Client: A tyrosine sits among the exposed loops of this site, on a CHAP domain-containing protein from Ruegeria. How does my minibinder meet it?

The target: MALQEVSKKRARGQRVWCVPYARDLSGIEIRGNAKDWWGRAQQVFERGKEPVVGAVMSFRATRGMPLGHVAVVSDILTNREVIVNHANWHRNKVSLKMGVKDVSKNNDWTLVRVESQPGRYGNPYPVNGFIYPAVDE

The starting binder: RTLRRLFREFLRPARPARRTGSPSAKRALRAAFENFKRFVANKLEELRRSGSGEEARRFERRGRRILRQMERLIEVVESQ

Backbone model:
């Protein structure tokens, strides 16, 4: 579904953004800028500090990333390593199977480095935590 | 409501189990998973008895997906 929607957007000449991609991929129906997802999720979805496959990793806004970012956890590799699928980490591109390392002191996923290039992890980014898909409501 | 609570109860021991490998934290994580799984099975049976076939299929698909996702975390924890 998410990649199918990306293909439709590309056929129409439309941009790909992290929020619509994460929404389509995760089924977590939150709108607005990525930076606002954490707050908006509080009343509707479970939030936490544990990576679970299918959860949305919520990046805090920073000077370099003023709208924040969201990525969907697609696998867990180790205690401090996950794989994410997300869009627009590289402008207008979908990135599949990108590594993310937890570099927080307490292993609580509040600070991560992203494998922006194969085998190369970039600068640390602050993370709020994970938003989990609805389990049943 | 109950599934959300049981999911939270699963998340609570997850970090101690991941960080320390404590046998008691691992047991707590597995127990919380089994409680969640049991409730999913009971709810599915209830939906099937009610004659809501479409609702039961939707719930079954969602439940199967969530359980696989939770099991992946357990696999990582137990492989440490």
């Amino acid at each position: 579904m998410a990649l199918q929607e990306v293909s439709k957007k590309r056929a129409r000449g439309q941009r790909v953004w992290c929020v619509p991609y994460a929404r389509d991929l995760s089924g977590i129906e939150i709108r607005g800028n990525a930076k606002d997802w954490w707050g908006r999720a509080q009343q509707v979805f479970e939030r936490g500090k544990e990576p679970v496959v299918g959860a949305v990793m919520s990046f805090r806004a920073t000077r370099g990333m003023p709208l924040g970012h969201v990525a969907v956890v697609s696998d867990i590799l180790t205690n401090r390593e996950v794989i994410v699928n997300h869009a627009n980490w590289h402008r207008n591109k979908v990135s599949l199977k990108m590594g993310v390392k937890d570099v927080s002191k307490n292993n609580d996923w509040t600070l991560v480095r992203v494998e922006s290039q194969p085998g190369r992890y970039g600068n640390p980014y602050p993370v709020n935590g994970f938003i989990y898909p609805a389990v049943d409501e | 409501r109950t599934l959300r609570r049981l999911f939270r109860e699963f998340l609570r021991p997850a970090r101690p189990a991941r960080r320390t490998g404590s046998p008691s934290a691992k047991r707590a994580l597995r127990a919380a998973f089994e409680n969640f799984k049991r409730f999913v099975a009971n709810k599915l049976e209830e939906l099937r008895r009610s004659g809501s076939g479409e609702e039961a299929r939707r719930f079954e698909r969602r439940g199967r997906r969530i359980l696989r996702q939770m099991e992946r975390l357990i696999e990582v924890v137990e492989s440490q």

Consultant: Every structure here is computed, and every verdict on binding is a prediction from a modeled interface, not a measurement. The binder's first helix lays Phe7 and Leu11 against that tyrosine, Tyr132, while its arginines pair with target Glu46 and Glu50. Its third helix reaches target Val53, Ile76, Val135 and Asp136.

Client: What happens with F7L and S79A?

Consultant: The variant ranks far worse, with no reliable pose. Binder Phe7 covers target Tyr132 and Val135, while binder Ser79 has no steady partner. Losing the ring may matter, but the pair cannot establish that.

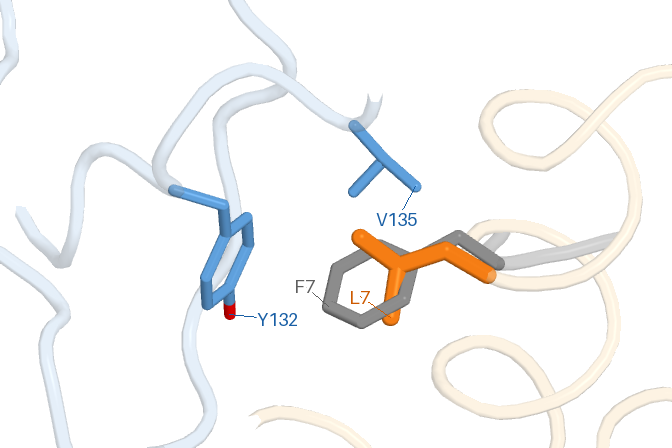
F7L beside target Tyr132 and Val135, with the old side chain gray, the new one orange and target residues blue. In every panel, a dashed line is a polar contact in that particular model; a bond that most other predictions lack is treated as absent in the text.

Client: And R18I, F59K and R62F?

Consultant: They score far below the start, and the placement is uncertain. Isoleucine cannot reproduce Arg18's salt bridge to target Glu50 or its side-chain hydrogen bonds to Asn79 and Asn107. The binder residues facing target Asp136, Phe59 and Arg62, change too.

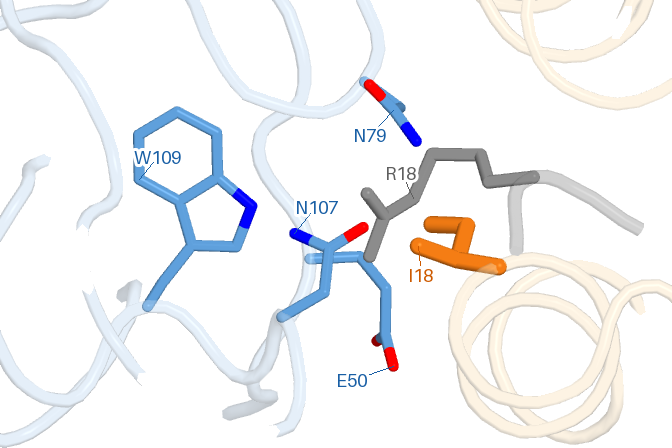
R18I with target Glu50, Asn79, Asn107 and Trp109.

Client: What about L3V, L11M and R62Q?

Consultant: That variant is inferior by the score. Binder Met11 adds target Val52 to leucine's contacts, but Val3 shifts from target Val135 toward Ala134, and Gln62 trades the Asp136 salt bridge for a hydrogen bond to Val135's backbone. The new contacts apparently fail to compensate.

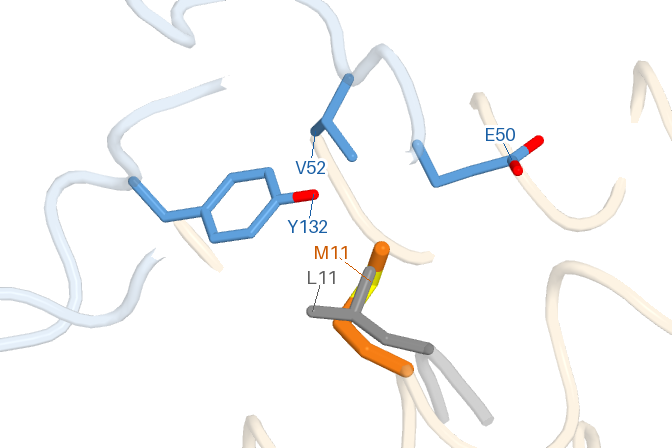
L11M with target Glu50, Val52 and Tyr132.

Client: R4N alone?

Consultant: Predicted binding is sharply reduced, and no convincing pose emerges. Binder Arg4 lies against target Glu46 and forms a salt bridge. Asparagine is shorter and neutral, so reach and charge probably matter here.

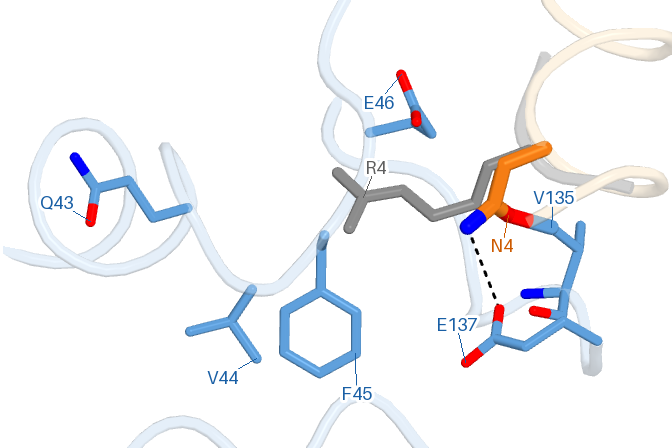
R4N near target Glu46 and the surrounding residues.

Client: F7H with A14I?

Consultant: It ranks far worse, without a dependable pose. Histidine puts a more polar ring by target Tyr132, and isoleucine adds bulk where binder Ala14 meets target Glu50. Either could be responsible.

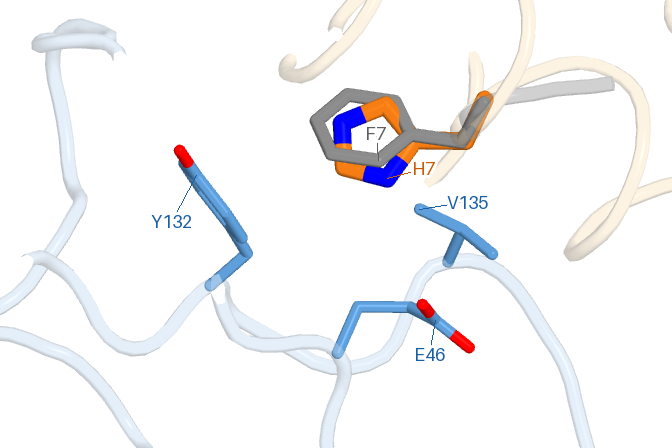
F7H laid onto the earlier pose, with target Glu46, Tyr132 and Val135.

Client: How about L11E, F36N and R65F?

Consultant: They score far below the start, leaving the arrangement unresolved. Replacing binder Leu11 with glutamate could repel target Glu50, and binder Phe36 gives up a ring that rests on target Val135. Binder Arg65 has no steady contact to lose.

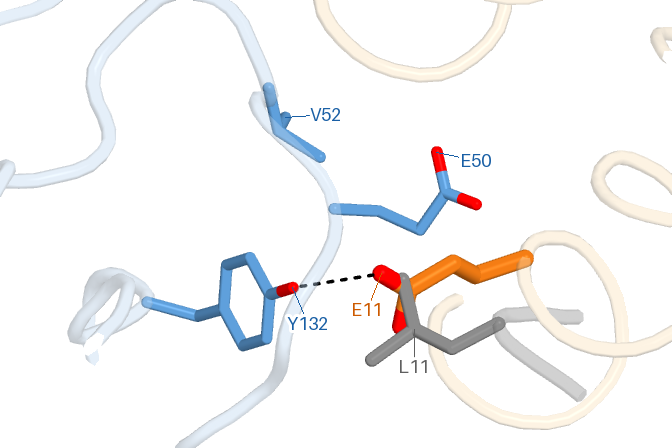
L11E with target Glu50, Val52 and Tyr132.

Client: R1K, R8K and R62P?

Consultant: The variant ranks worse, and its pose is doubtful. Binder Arg1 only grazes the target, but Arg8 and Arg62 pair with target Glu46 and Asp136. Lysine preserves charge, whereas proline removes it and may distort the third helix.

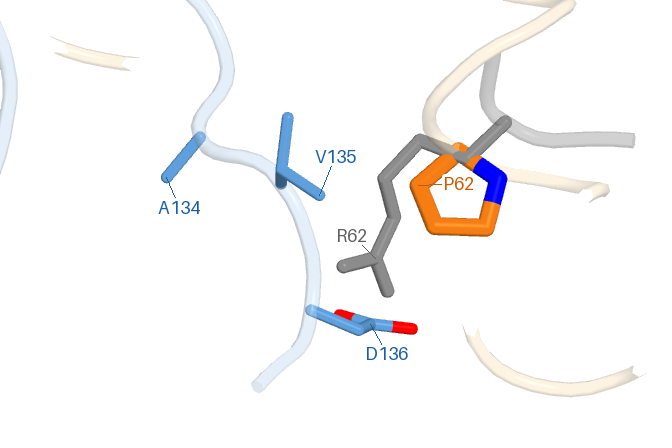
R62P with target Ala134, Val135 and Asp136.

Client: L3H and R8Y?

Consultant: Predicted binding is greatly reduced, with no clear docking. Histidine brings polarity where binder Leu3 touches target Val135, and tyrosine cannot replace binder Arg8's salt bridge to target Glu46.

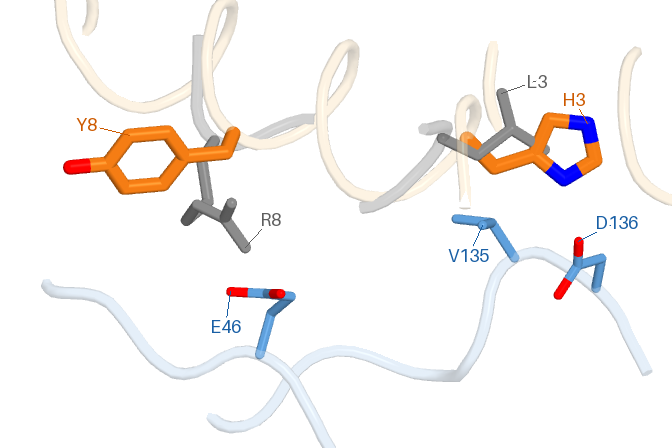
L3H and R8Y with target Glu46, Val135 and Asp136.

Client: R62A with L73Q?

Consultant: The pair is far inferior by the score and yields no trustworthy pose. It removes the binder's charge opposite target Asp136 and makes its hydrophobic contact with target Ile76 polar. Both losses are plausible causes.

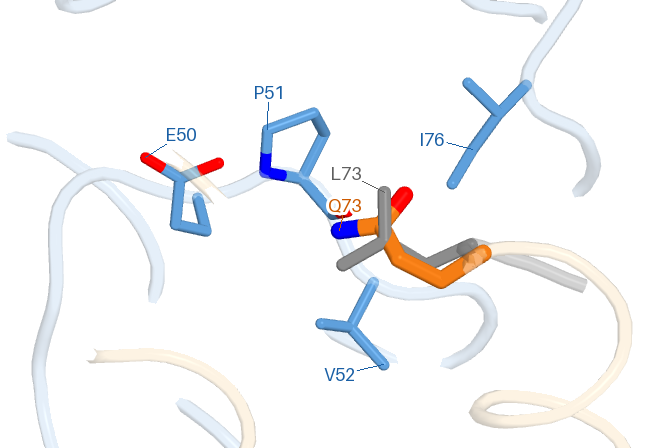
L73Q laid onto the earlier pose, with target Pro51, Val52 and Ile76.

Client: What do R62K, I66M and E71L do?

Consultant: They rank better, and all three carry into the current lead. Binder Lys62 hydrogen-bonds to target Ala134's backbone in place of the Asp136 salt bridge, so that bridge appears dispensable. Binder Met66 keeps isoleucine's contact with target Val135, and Leu71 has no steady partner. No single replacement can take the credit.

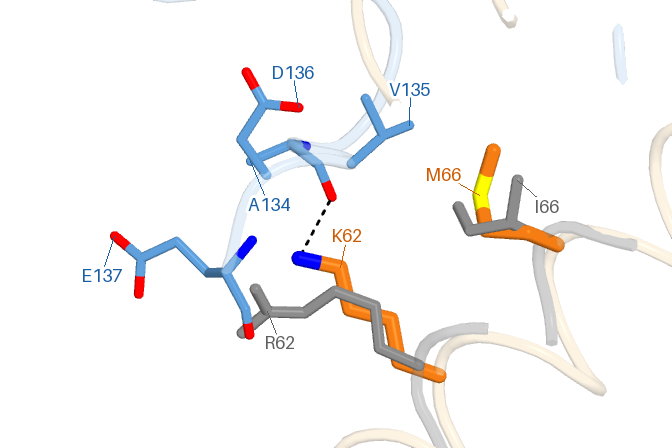
R62K and I66M with target Ala134, Val135, Asp136 and Glu137.

Client: R38A and E55R on that design?

Consultant: Predicted binding is improved, and both join the current lead. Neither original residue has a steady target contact, but binder Arg55 now forms a salt bridge with target Glu137, as does binder Lys43. Charge reversal may suit this acidic end of the target, though Ala38 could contribute indirectly.

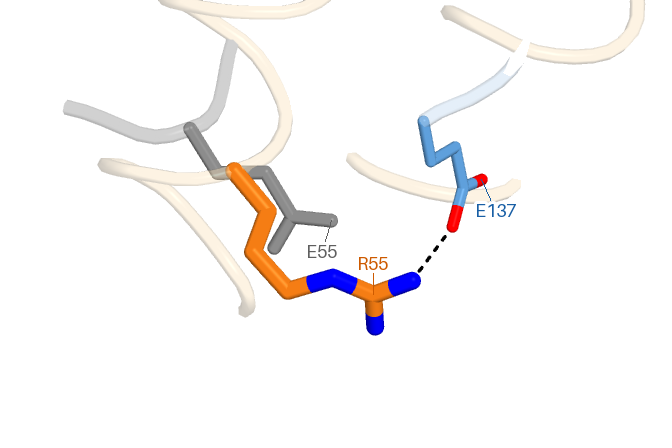
E55R with target Glu137.

Client: L3M, F59I and Q69F?

Consultant: They score far below the current lead. Binder Met3 and Ile59 keep their predecessors' partners, target Val135 and Glu137. Binder Phe69 lies against target Val53 and Gly54 but loses glutamine's backbone hydrogen bond, and binder Arg72 stops touching Val53. The ring may crowd that spot.

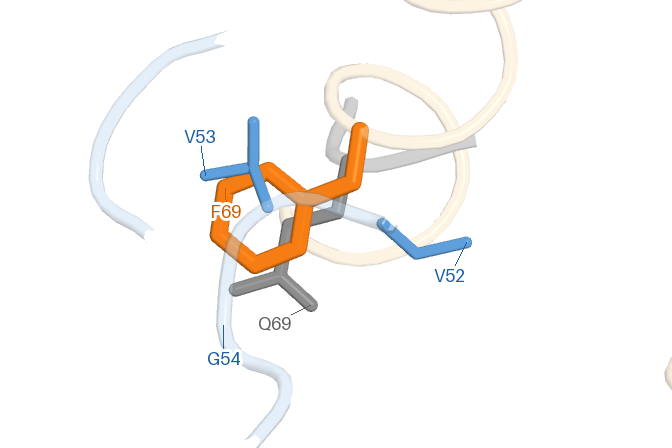
Q69F with target Val52, Val53 and Gly54.

Client: M70Y, R72Y and L73M?

Consultant: The variant ranks far worse, with no settled pose. Tyrosine cannot preserve binder Arg72's salt bridge to target Asp75. The flanking replacements also alter the binder's contact with target Ile76 and add bulk near Val52, so the cause stays open.

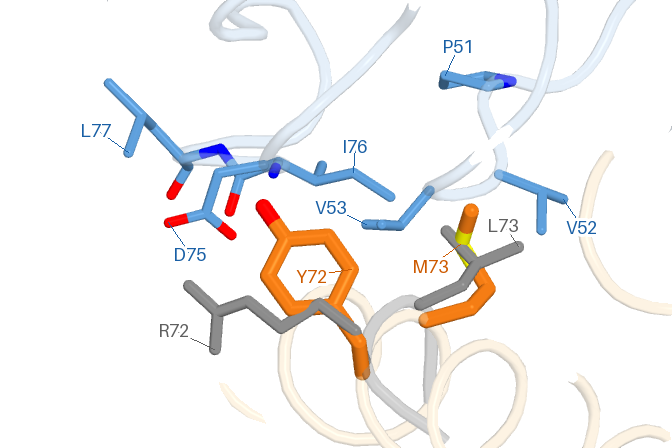
R72Y and L73M laid onto the earlier pose, with target Val53, Asp75 and Ile76.

Client: Q69G by itself?

Consultant: It is far superior by the score and becomes the current lead. Binder Gln69 hydrogen-bonds to target Val53 and rests against it, whereas glycine hardly reaches Val52 or Val53. Elsewhere, binder Arg15 leaves target Glu50 for a salt bridge with Asp108, and binder Lys43 releases target Glu137. Removing bulk may let the helices settle more favorably.

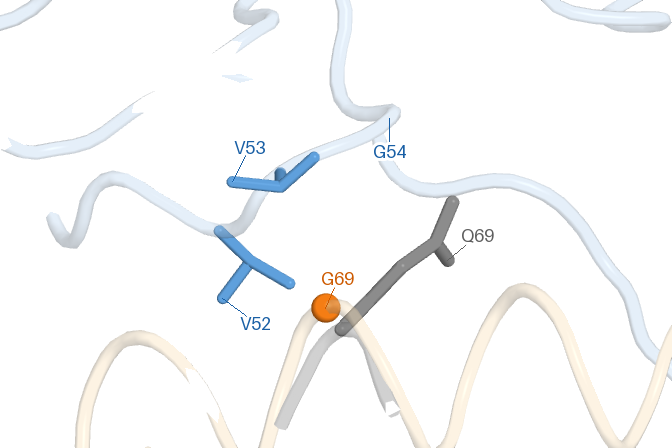
Q69G with target Val52, Val53 and Gly54.

Client: S52R?

Consultant: Predicted binding is essentially unchanged, so the current lead stands. Neither serine nor arginine at this binder loop position makes steady contact with the target.

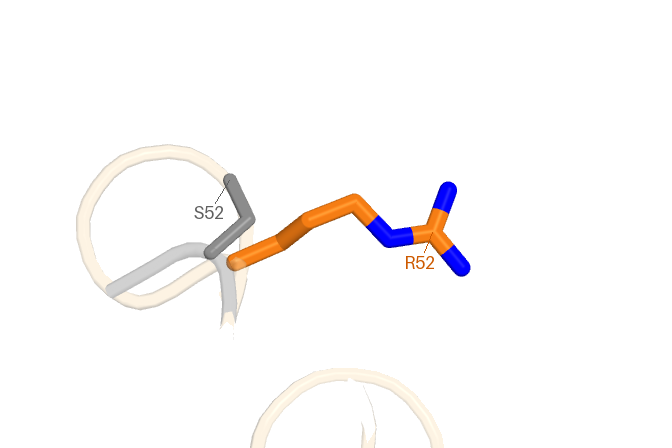
S52R, with no target residue close enough to draw.

Client: And G69S?

Consultant: It scores about level, and glycine stays. Binder Ser69 restores contact with target Val53, including the backbone hydrogen bond, and binder Lys62 pairs with target Glu137. Since glycine and serine fare alike, small size seems more important than that hydrogen bond.

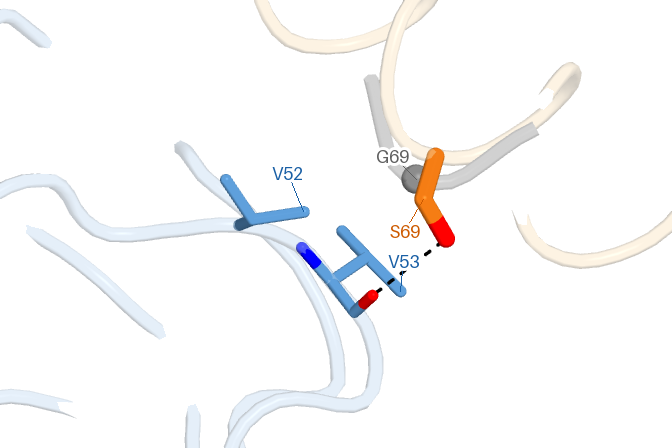
G69S with target Val52 and Val53.

Client: F7L, L29V and G53L?

Consultant: The ranking is about the same, so none is kept. Binder Leu7 touches target Glu46 and Tyr132 just as phenylalanine does in the current lead, while binder positions 29 and 53 still lack steady partners. The ring is therefore dispensable here. The earlier F7L variant has a different background and companion replacement, and the contacts do not explain the contrast.

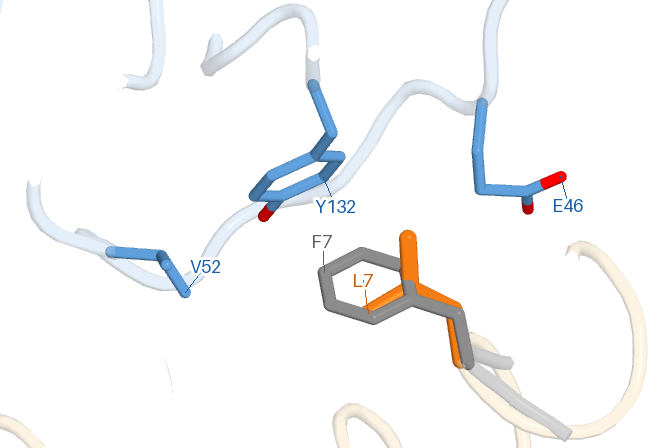
F7L with target Glu46, Val52 and Tyr132.

Client: F7M, R15F and R18F?

Consultant: Predicted binding is drastically reduced, and no credible pose remains. Phenylalanines cannot make the salt bridges from binder Arg15 and Arg18 to target Asp108 and Glu50. That is a likely cause, although Met7 also changes the surface facing target Tyr132.

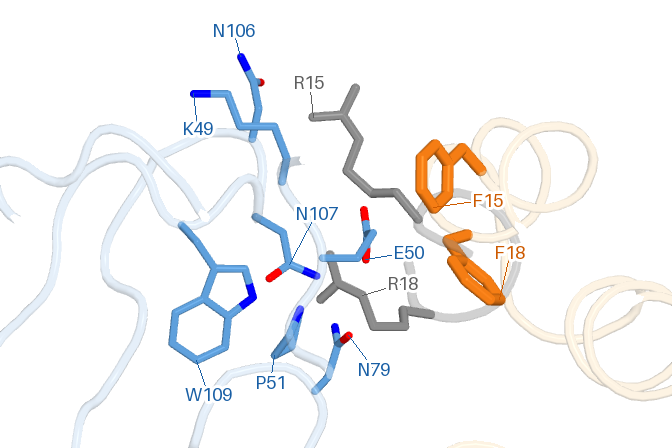
R15F and R18F laid onto the earlier pose, with target Glu50, Asn79, Asn106 and Asn107.

Client: F59L?

Consultant: It ranks roughly even and is not adopted. Binder Leu59 rests on target Val135, as Phe59 does in the current lead, so either hydrophobic side chain seems adequate. Binder Phe36 gains contact with that valine, while Arg15 loses some contact with target Asp108.

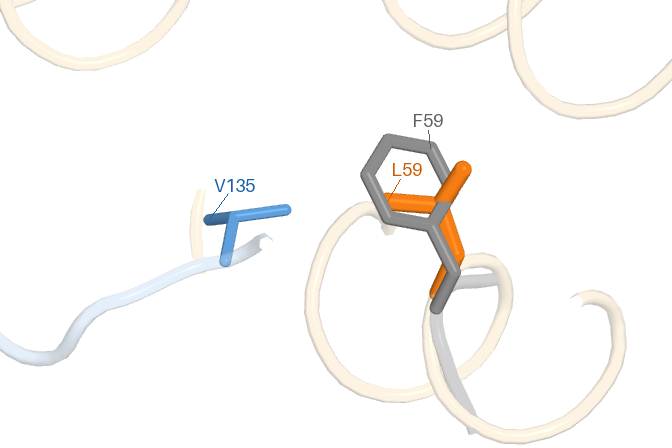
F59L with target Val135.

Client: Which design is best overall?

Consultant: The one carrying R38A, E55R, R62K, I66M, Q69G and E71L. It ranks far better than the start, with a confidently predicted interface.

Its sequence: RTLRRLFREFLRPARPARRTGSPSAKRALRAAFENFKAFVANKLEELRRSGSGERARRFERKGRRMLRGMLRLIEVVESQ

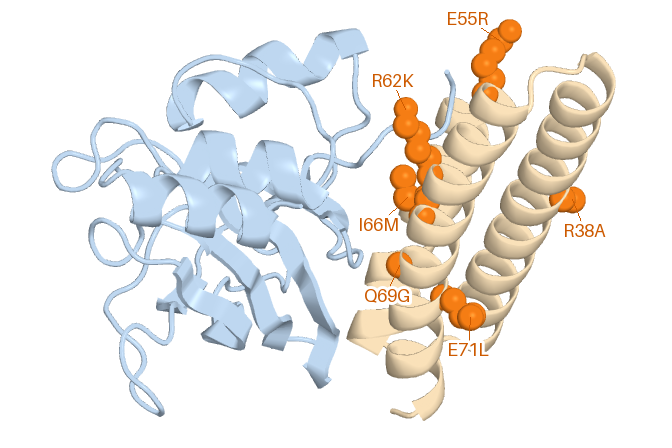
The final complex, with the target pale blue, the binder pale orange and side chains that differ from the start as orange spheres.

Client: What does this target want from a binder?

Consultant: The predictions favor positive side chains facing its acids: binder Arg4 and Arg8 at target Glu46, Arg15 at Asp108, Arg18 at Glu50, and Arg72 at Asp75. Only Arg4 has support from a single replacement.

They also favor hydrophobic packing, with binder positions 7 and 11 on target Tyr132, positions 3, 59 and 66 on Val135, and positions 73 and 76 on Ile76. At binder position 69, opposite target Val53, they prefer glycine or serine.

Avoid bulk at that position, neutral replacements for those five arginines, polar groups at the hydrophobic contacts, and proline within the third helix. Most of these cautions come from combined replacements, so they remain inferences.